Interviewer: The target is a bacterial 4Fe-4S dicluster domain-containing protein: MSAVARSAPIRQYLDLGSVTRPRGQVYVLTARCKECRFCIEFCPEDVLAESSETNAKGYRYPIVAAGKEFGCVNCGFCEIVCPEFAIYTVEVN

The starting antibody Fv is: VH: QVQLVQSGAEVKKPGASVKVSCKAFGYTFTNYFLHWVRQAPGQGLEWVGWIFLLGGRTRYAQKFQGRVTMTRDTSISTAYMELSRLRSDDTAVYYCARPGKPNSPLVLGYWGQGTMVTVSS VL: DIQMTQSPSSVSASVGDRVTIACQASQSISNRLNWYQQRPGKAPQLLIYKASTLVSGVPSRFSGSGSGTDFTLTINSLQPEDFATYYCQQSAGQTATFGGGTKLEIK

Computed backbone of the complex, before any changes:
């Protein structure tokens, strides 16, 4: 299924839910995290939550929230706002 | 209450630069993105870019890449947009704008009053 | 880049009329479409975000709908203060794109 509609009119009358949108996978370098929570607060899809565990320095770090395993859209805002460069996303299918 | 107050009108010649300021009141300045949006006379809104005020990271619309620089001075809660190598079609009102919520970085809930920049020979 | 096409470019209507304004994205933006009102000589004001969520204080005569690529703004009982230009804006990625605007004139 392409992202571009075809036929006349130019858009196919496909189910709009079949149009592919980006999906992301979140990666966390937990040892770098210092618990600022910006990535959680700035996530447009509310994908991230604070862990119950801590890293070696005692900081809680971000995890994917329960029920949000497929919610990331690879927008990259979490990486932009992290002062420790502890989080990023990669496009996946 | 949230308020964004911009610097006054500017008149510039082609080839010059302009630096517009946006001073924030009523919130923690560094906890938000800040956007710049312009509007030429009689025309629509055109997004220029954003700056994340804590870290200073920026993203600019492609047409402004290389001519625009967004900065801030966190000690006085003020953001700046500098546009260089001005030409007549840069004449516009320039707005600063802030998201309504942190998790909606591109949804512009608060706007400054606008700064008219006129570029003429 | 995501292009936003707004139609019509202008519309004239009478007080009490129902007005619809269309906005179309060049690719799916899910529900990440916002609407702004700009009265003459004023800064834009956010009316609706996420396609259909009204900002607090916006009169209920305003409504938004749509998902994917096709979106509408509806004003059900036009009032004199609704004389303004309306802009849609996508917020799906890291950048913003505004539609060209629809000027609403009251007859």

Where do they meet?

Designer: At a hydrophobic patch formed by the target's helical F38, F42, F77, I80 and V81, bordered by charged R21, E41, E45 and D46. Antibody residues carry VH or VL, numbered sequentially along each chain; the rest are the target's. Every structure and outcome here is a computed prediction, not a measurement. Each step is compared with the reference, the best design so far.

Interviewer: First comes VH F52L/L106M with VL G93Y. VH F52 touches F42 and V81, VH L106 meets F77, and VL G93 grazes it. What is the outcome?

Designer: Impaired binding is predicted. VH L52 reaches I80 and V81 but loses F42, while the other positions keep their contacts. The missing ring may be responsible, though it isn't tested alone.

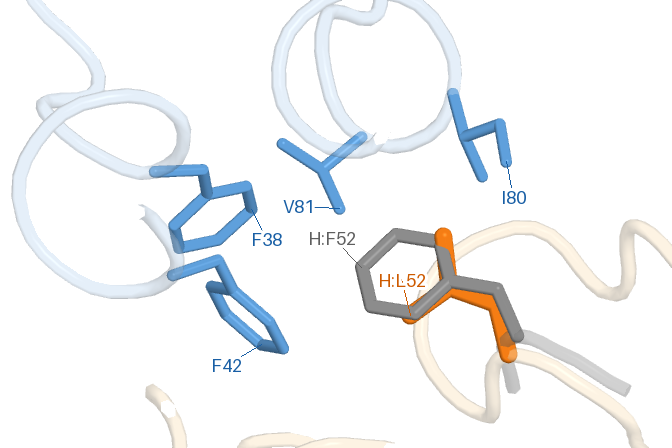
VH F52L near F38, F42, I80 and V81, with the old side chain gray, the new orange and target residues blue. The close-ups each come from a single predicted structure, whose polar contacts are dashed; the description keeps to bonds found in a majority of the models.

Interviewer: In CDR-H3, VH N103 touches F42 and hydrogen-bonds to D46 and the E41 backbone, while VH P105 rests against F77. Is VH N103I/P105L tighter, looser or the same?

Designer: Much looser, as modelled. VH L105 contacts F42 and F77, but VH I103 loses both hydrogen bonds, and VH F33 loses F42. Removing a polar anchor and a rigid proline together probably unsettles the loop.

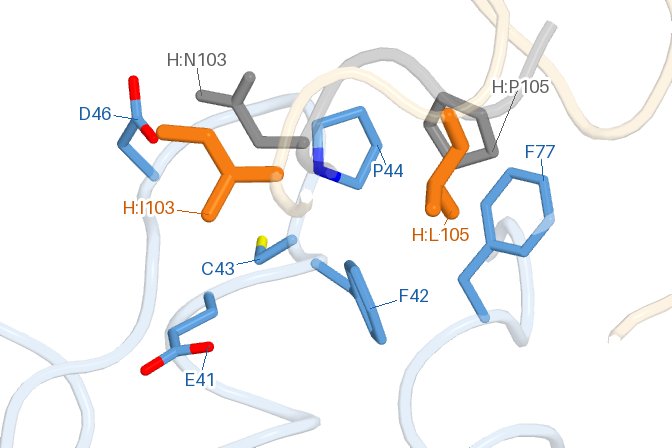
VH N103I/P105L with E41, F42, P44, D46 and F77.

Interviewer: What impact does VH F52Y have, at the ring touching F42 and V81?

Designer: Negligible, by prediction. Tyrosine keeps both contacts and adds I80, so the hydroxyl seems tolerated. The reference stays.

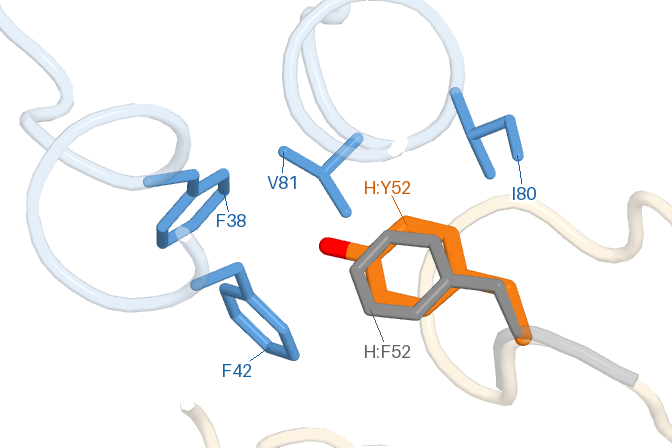
VH F52Y with F38, F42, I80 and V81.

Interviewer: Characterise VH P105K, replacing the proline against F77.

Designer: Predicted binding is greatly impaired, and the antibody cannot be placed reliably. A flexible, charged side chain probably suits this aromatic surface poorly.

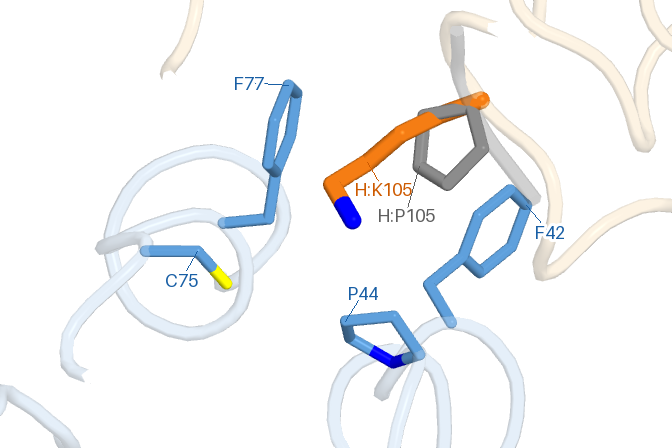
VH P105K with F42, P44, C75 and F77.

Interviewer: VL R32 forms a salt bridge with E45 and a hydrogen bond to the P44 backbone. Your verdict on VL R32Y?

Designer: About the same in the model, so it isn't kept. Tyrosine hydrogen-bonds to E45, and VH N31 gains contact with F38, perhaps offsetting the losses.

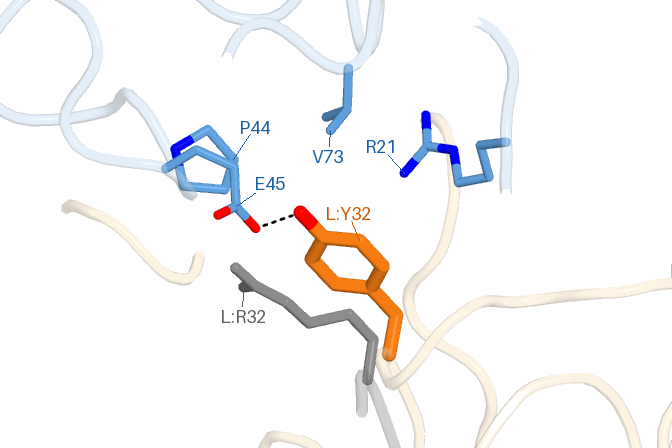
VL R32Y with R21, P44, E45 and V73.

Interviewer: VH F52D with VL S30G replaces the ring on F42 and V81 and a serine brushing R21. The impact?

Designer: Strongly negative, the prediction says, with no dependable arrangement of the complex. Burying aspartate in a hydrophobic patch is the likelier cause, although the glycine may contribute.

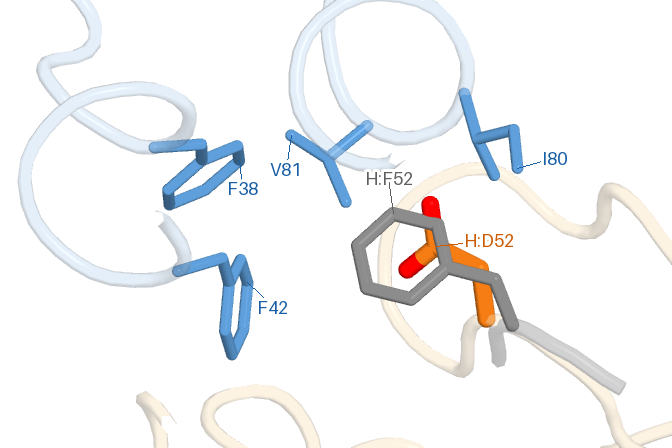
VH F52D with F38, F42, I80 and V81.

Interviewer: How does VH N31D/F52Y fare? The asparagine skims F38 and F42, and the phenylalanine meets F42 and V81.

Designer: Predicted binding is essentially unchanged, and neither is kept. Tyrosine preserves the ring's contacts, while aspartate only grazes F42, probably too peripheral to matter.

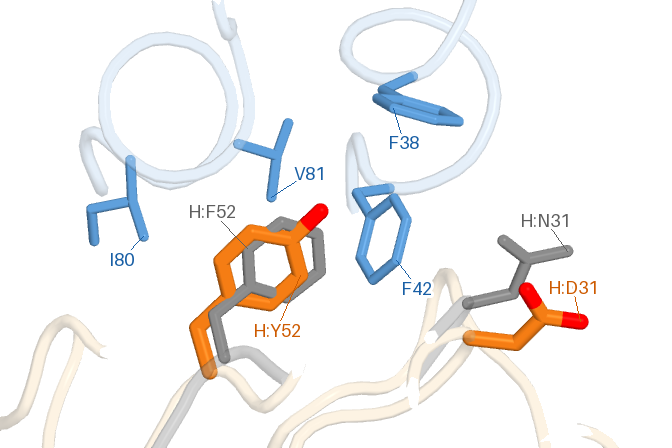
VH N31D/F52Y with F38, F42, I80 and V81.

Interviewer: VH F52W/P102I enlarges that same ring and replaces a proline touching F42. Tighter or looser?

Designer: About the same, as computed, so the reference stands. Tryptophan adds I80 and isoleucine adds E41, but VH N103 loses its backbone bond to E41. The changes may cancel.

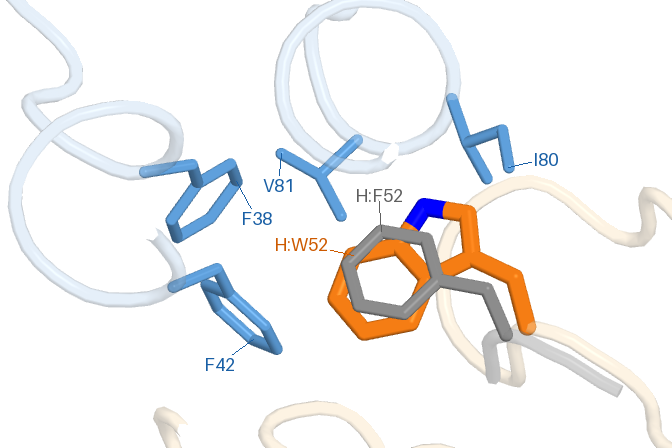
VH F52W with F38, F42, I80 and V81.

Interviewer: VH P102K replaces that proline on F42, alongside VL N31Y, at a position without lasting target contact. What is the effect?

Designer: Positive, by prediction, and both enter the reference. VH K102 lies against E41 and F42 and forms a salt bridge with E41, while VL Y31 stays unengaged. Lysine's hydrocarbon stem and charged tip plausibly suit this boundary between aromatic and acidic residues, though its contribution isn't isolated.

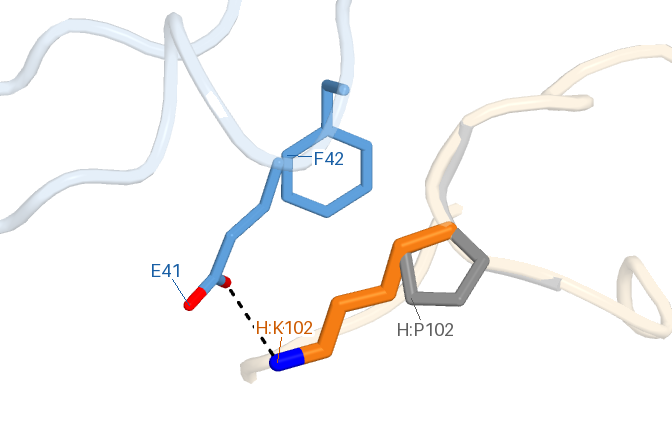
VH P102K with E41 and F42.

Interviewer: VH F33 touches F42, F77, I80 and V81, VH L54 touches F38, and VH R57 now hydrogen-bonds to the E79 and I80 backbone. Characterise VH F33L/L54V/R57H.

Designer: Modelled binding is impaired. Valine retains F38, but leucine loses I80 and V81, and histidine touches I80 without the hydrogen bonds. A poorer hold on that helix probably outweighs contacts gained elsewhere.

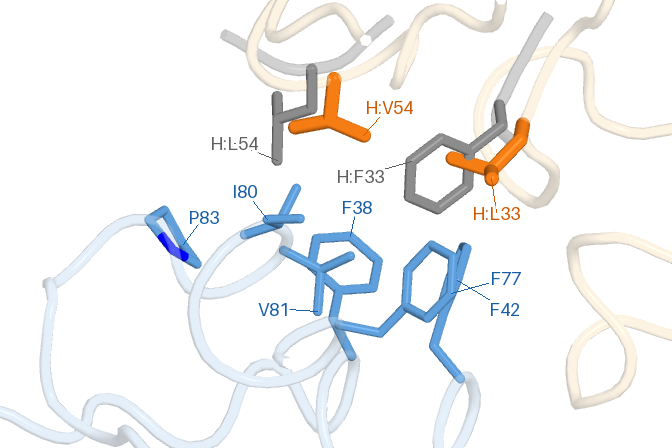
VH F33L/L54V with F38, F42, F77, I80 and V81.

Interviewer: Your verdict on VH N31I with VL R32K/A92D? In the reference, VH N31 touches F38, VL R32 pairs with E45, and VL A92 has no stable partner.

Designer: Predicted tighter, making this the new reference. VH I31 keeps F38, VL K32 keeps E45, and VL D92 forms a salt bridge with R21. That pairing may compensate for the lysine lying near the similarly charged R21, but no substitution can take sole credit.

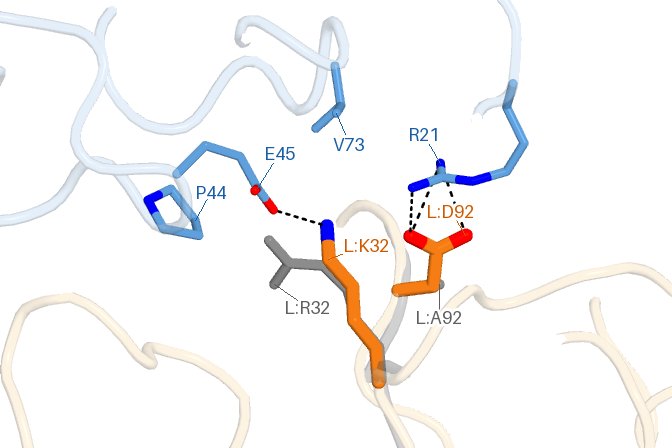
VL R32K/A92D with R21, P44, E45 and V73.

Interviewer: VH F33Y with VL S30E alters the ring amid F42, F77, I80 and V81, and a serine grazing S18 and R21. The impact?

Designer: Strongly negative in the prediction. The contacts don't explain it: tyrosine keeps the same partners, and glutamate gains a salt bridge with R21. Burying the hydroxyl could be costly.

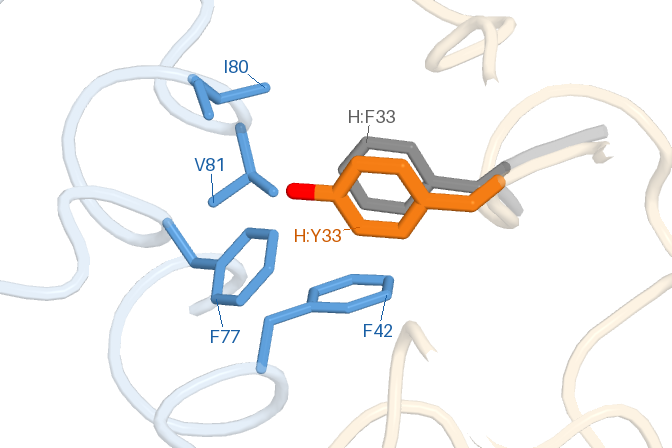
VH F33Y with F42, F77, I80 and V81.

Interviewer: VH R57 currently touches I80, while VH K102 engages E41 and F42. What follows from VH R57I/K102H?

Designer: Severely impaired binding is predicted. Isoleucine retains I80, but histidine disengages and the antibody shifts. VH N103 loses its hydrogen bonds and VL D92 its salt bridge. The lysine may help anchor CDR-H3, although either substitution could contribute.

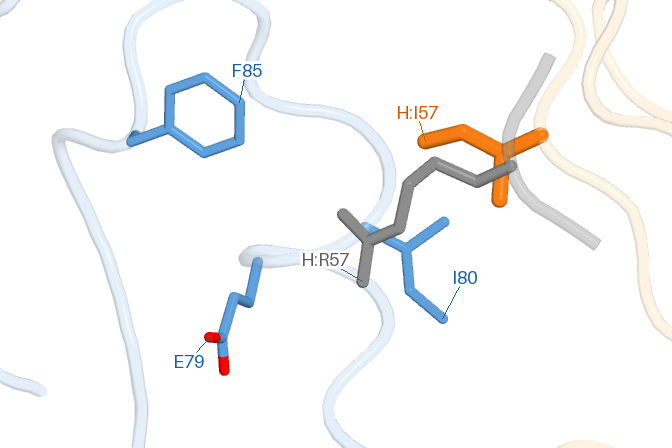
VH R57I with E79, I80 and F85.

Interviewer: VL K32N removes the lysine paired with E45 and close to R21. Tighter, looser or the same?

Designer: Much the same, as modelled, so lysine stays. Asparagine makes no persistent contact and the antibody repositions. Losing an attraction and a repulsion together may balance out.

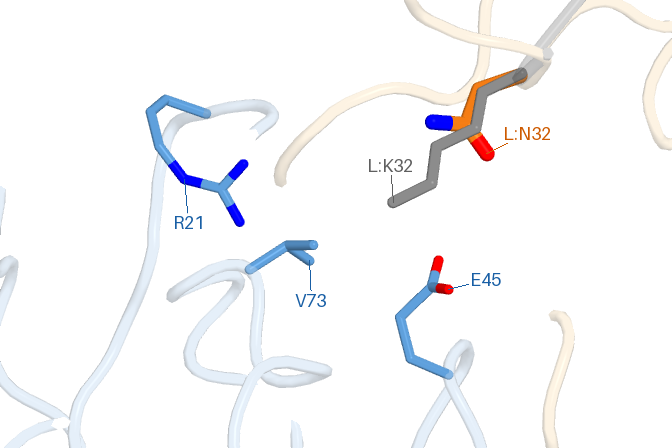
VL K32N with R21, E45 and V73.

Interviewer: VH L54 touches F38, VL S91 has no regular partner, and VL D92 pairs with R21. What impact has VH L54N with VL S91A/D92F?

Designer: Negligible, by prediction, and none is kept. The binding geometry shifts, with asparagine still on F38 and alanine unengaged. VL F92 meets P22, perhaps making up for the lost salt bridge.

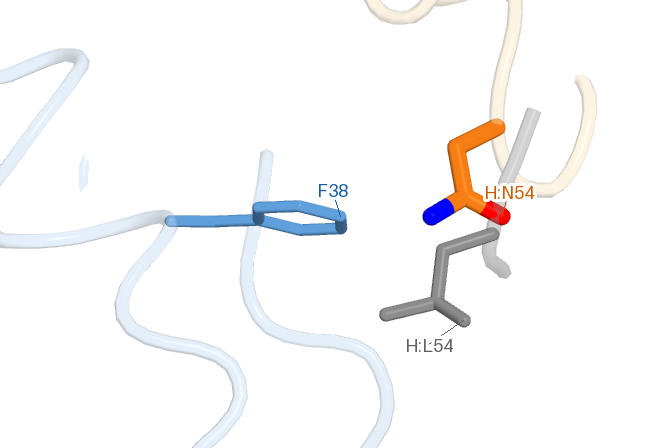
VH L54N with F38.

Interviewer: Characterise VH G55L, at a CDR-H2 glycine without consistent target contact.

Designer: Predicted binding improves, and it joins the reference. Leucine reaches V81 and P83, while VH R57 trades its I80 contact for a hydrogen bond to the C82 backbone. This lone substitution probably works by extending the hydrophobic interface.

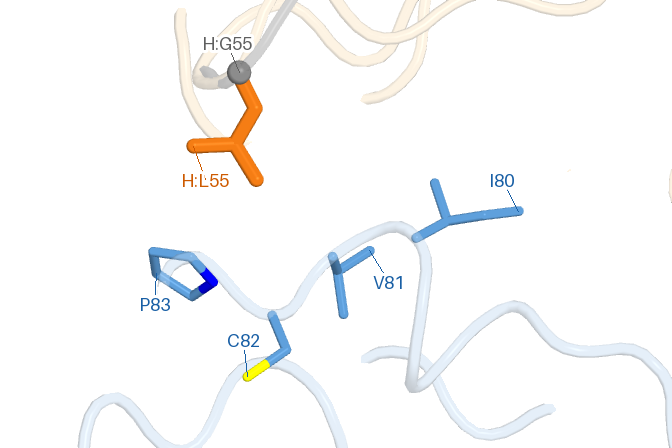
VH G55L with I80, V81, C82 and P83.

Interviewer: Your verdict on VH F33I, replacing the ring that spans F42, F77, I80 and V81?

Designer: Looser in the model, so phenylalanine stays. Like leucine earlier, isoleucine keeps F42 and F77 but loses I80 and V81. It appears too small to span the patch.

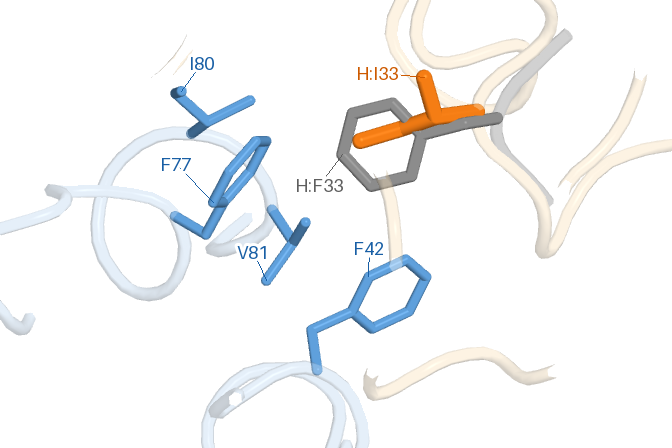
VH F33I with F42, F77, I80 and V81.

Interviewer: Which design comes out best overall?

Designer: The one carrying VH N31I/G55L/P102K and VL N31Y/R32K/A92D. It is predicted to be far better than the start, with a confidently modelled interface. Its sequence is: VH: QVQLVQSGAEVKKPGASVKVSCKAFGYTFTIYFLHWVRQAPGQGLEWVGWIFLLLGRTRYAQKFQGRVTMTRDTSISTAYMELSRLRSDDTAVYYCARPGKKNSPLVLGYWGQGTMVTVSS VL: DIQMTQSPSSVSASVGDRVTIACQASQSISYKLNWYQQRPGKAPQLLIYKASTLVSGVPSRFSGSGSGTDFTLTINSLQPEDFATYYCQQSDGQTATFGGGTKLEIK

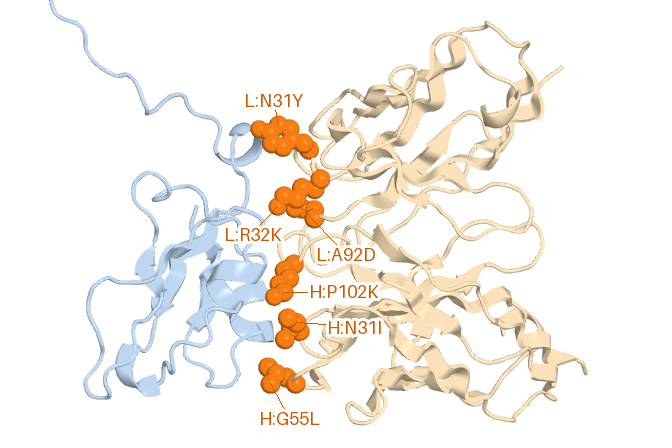
The final complex, with the target pale blue, the antibody pale orange and side chains differing from the start as orange spheres.

Interviewer: What does this target want from a binder?

Designer: The predictions favor a hydrophobic centre over F42, F77, I80 and V81. That means phenylalanine at VH 33 and an aromatic ring at VH 52, with VH W50, VH P105 and VH L106 against F77. Leucine at VH 55 extends the patch to P83.

Around it, they favor polar partners: VH K102 for E41, and VH N103 for D46 and the E41 backbone. VL K32 and VL D92 complement E45 and R21, though both salt bridges appear replaceable.

They disfavor smaller aliphatic side chains at VH 33 and lysine at VH 105. With less certainty, because the substitutions come in combinations, they also argue against tyrosine at VH 33, leucine or aspartate at VH 52, histidine at VH 102, and giving up the hydrogen bonds of VH N103.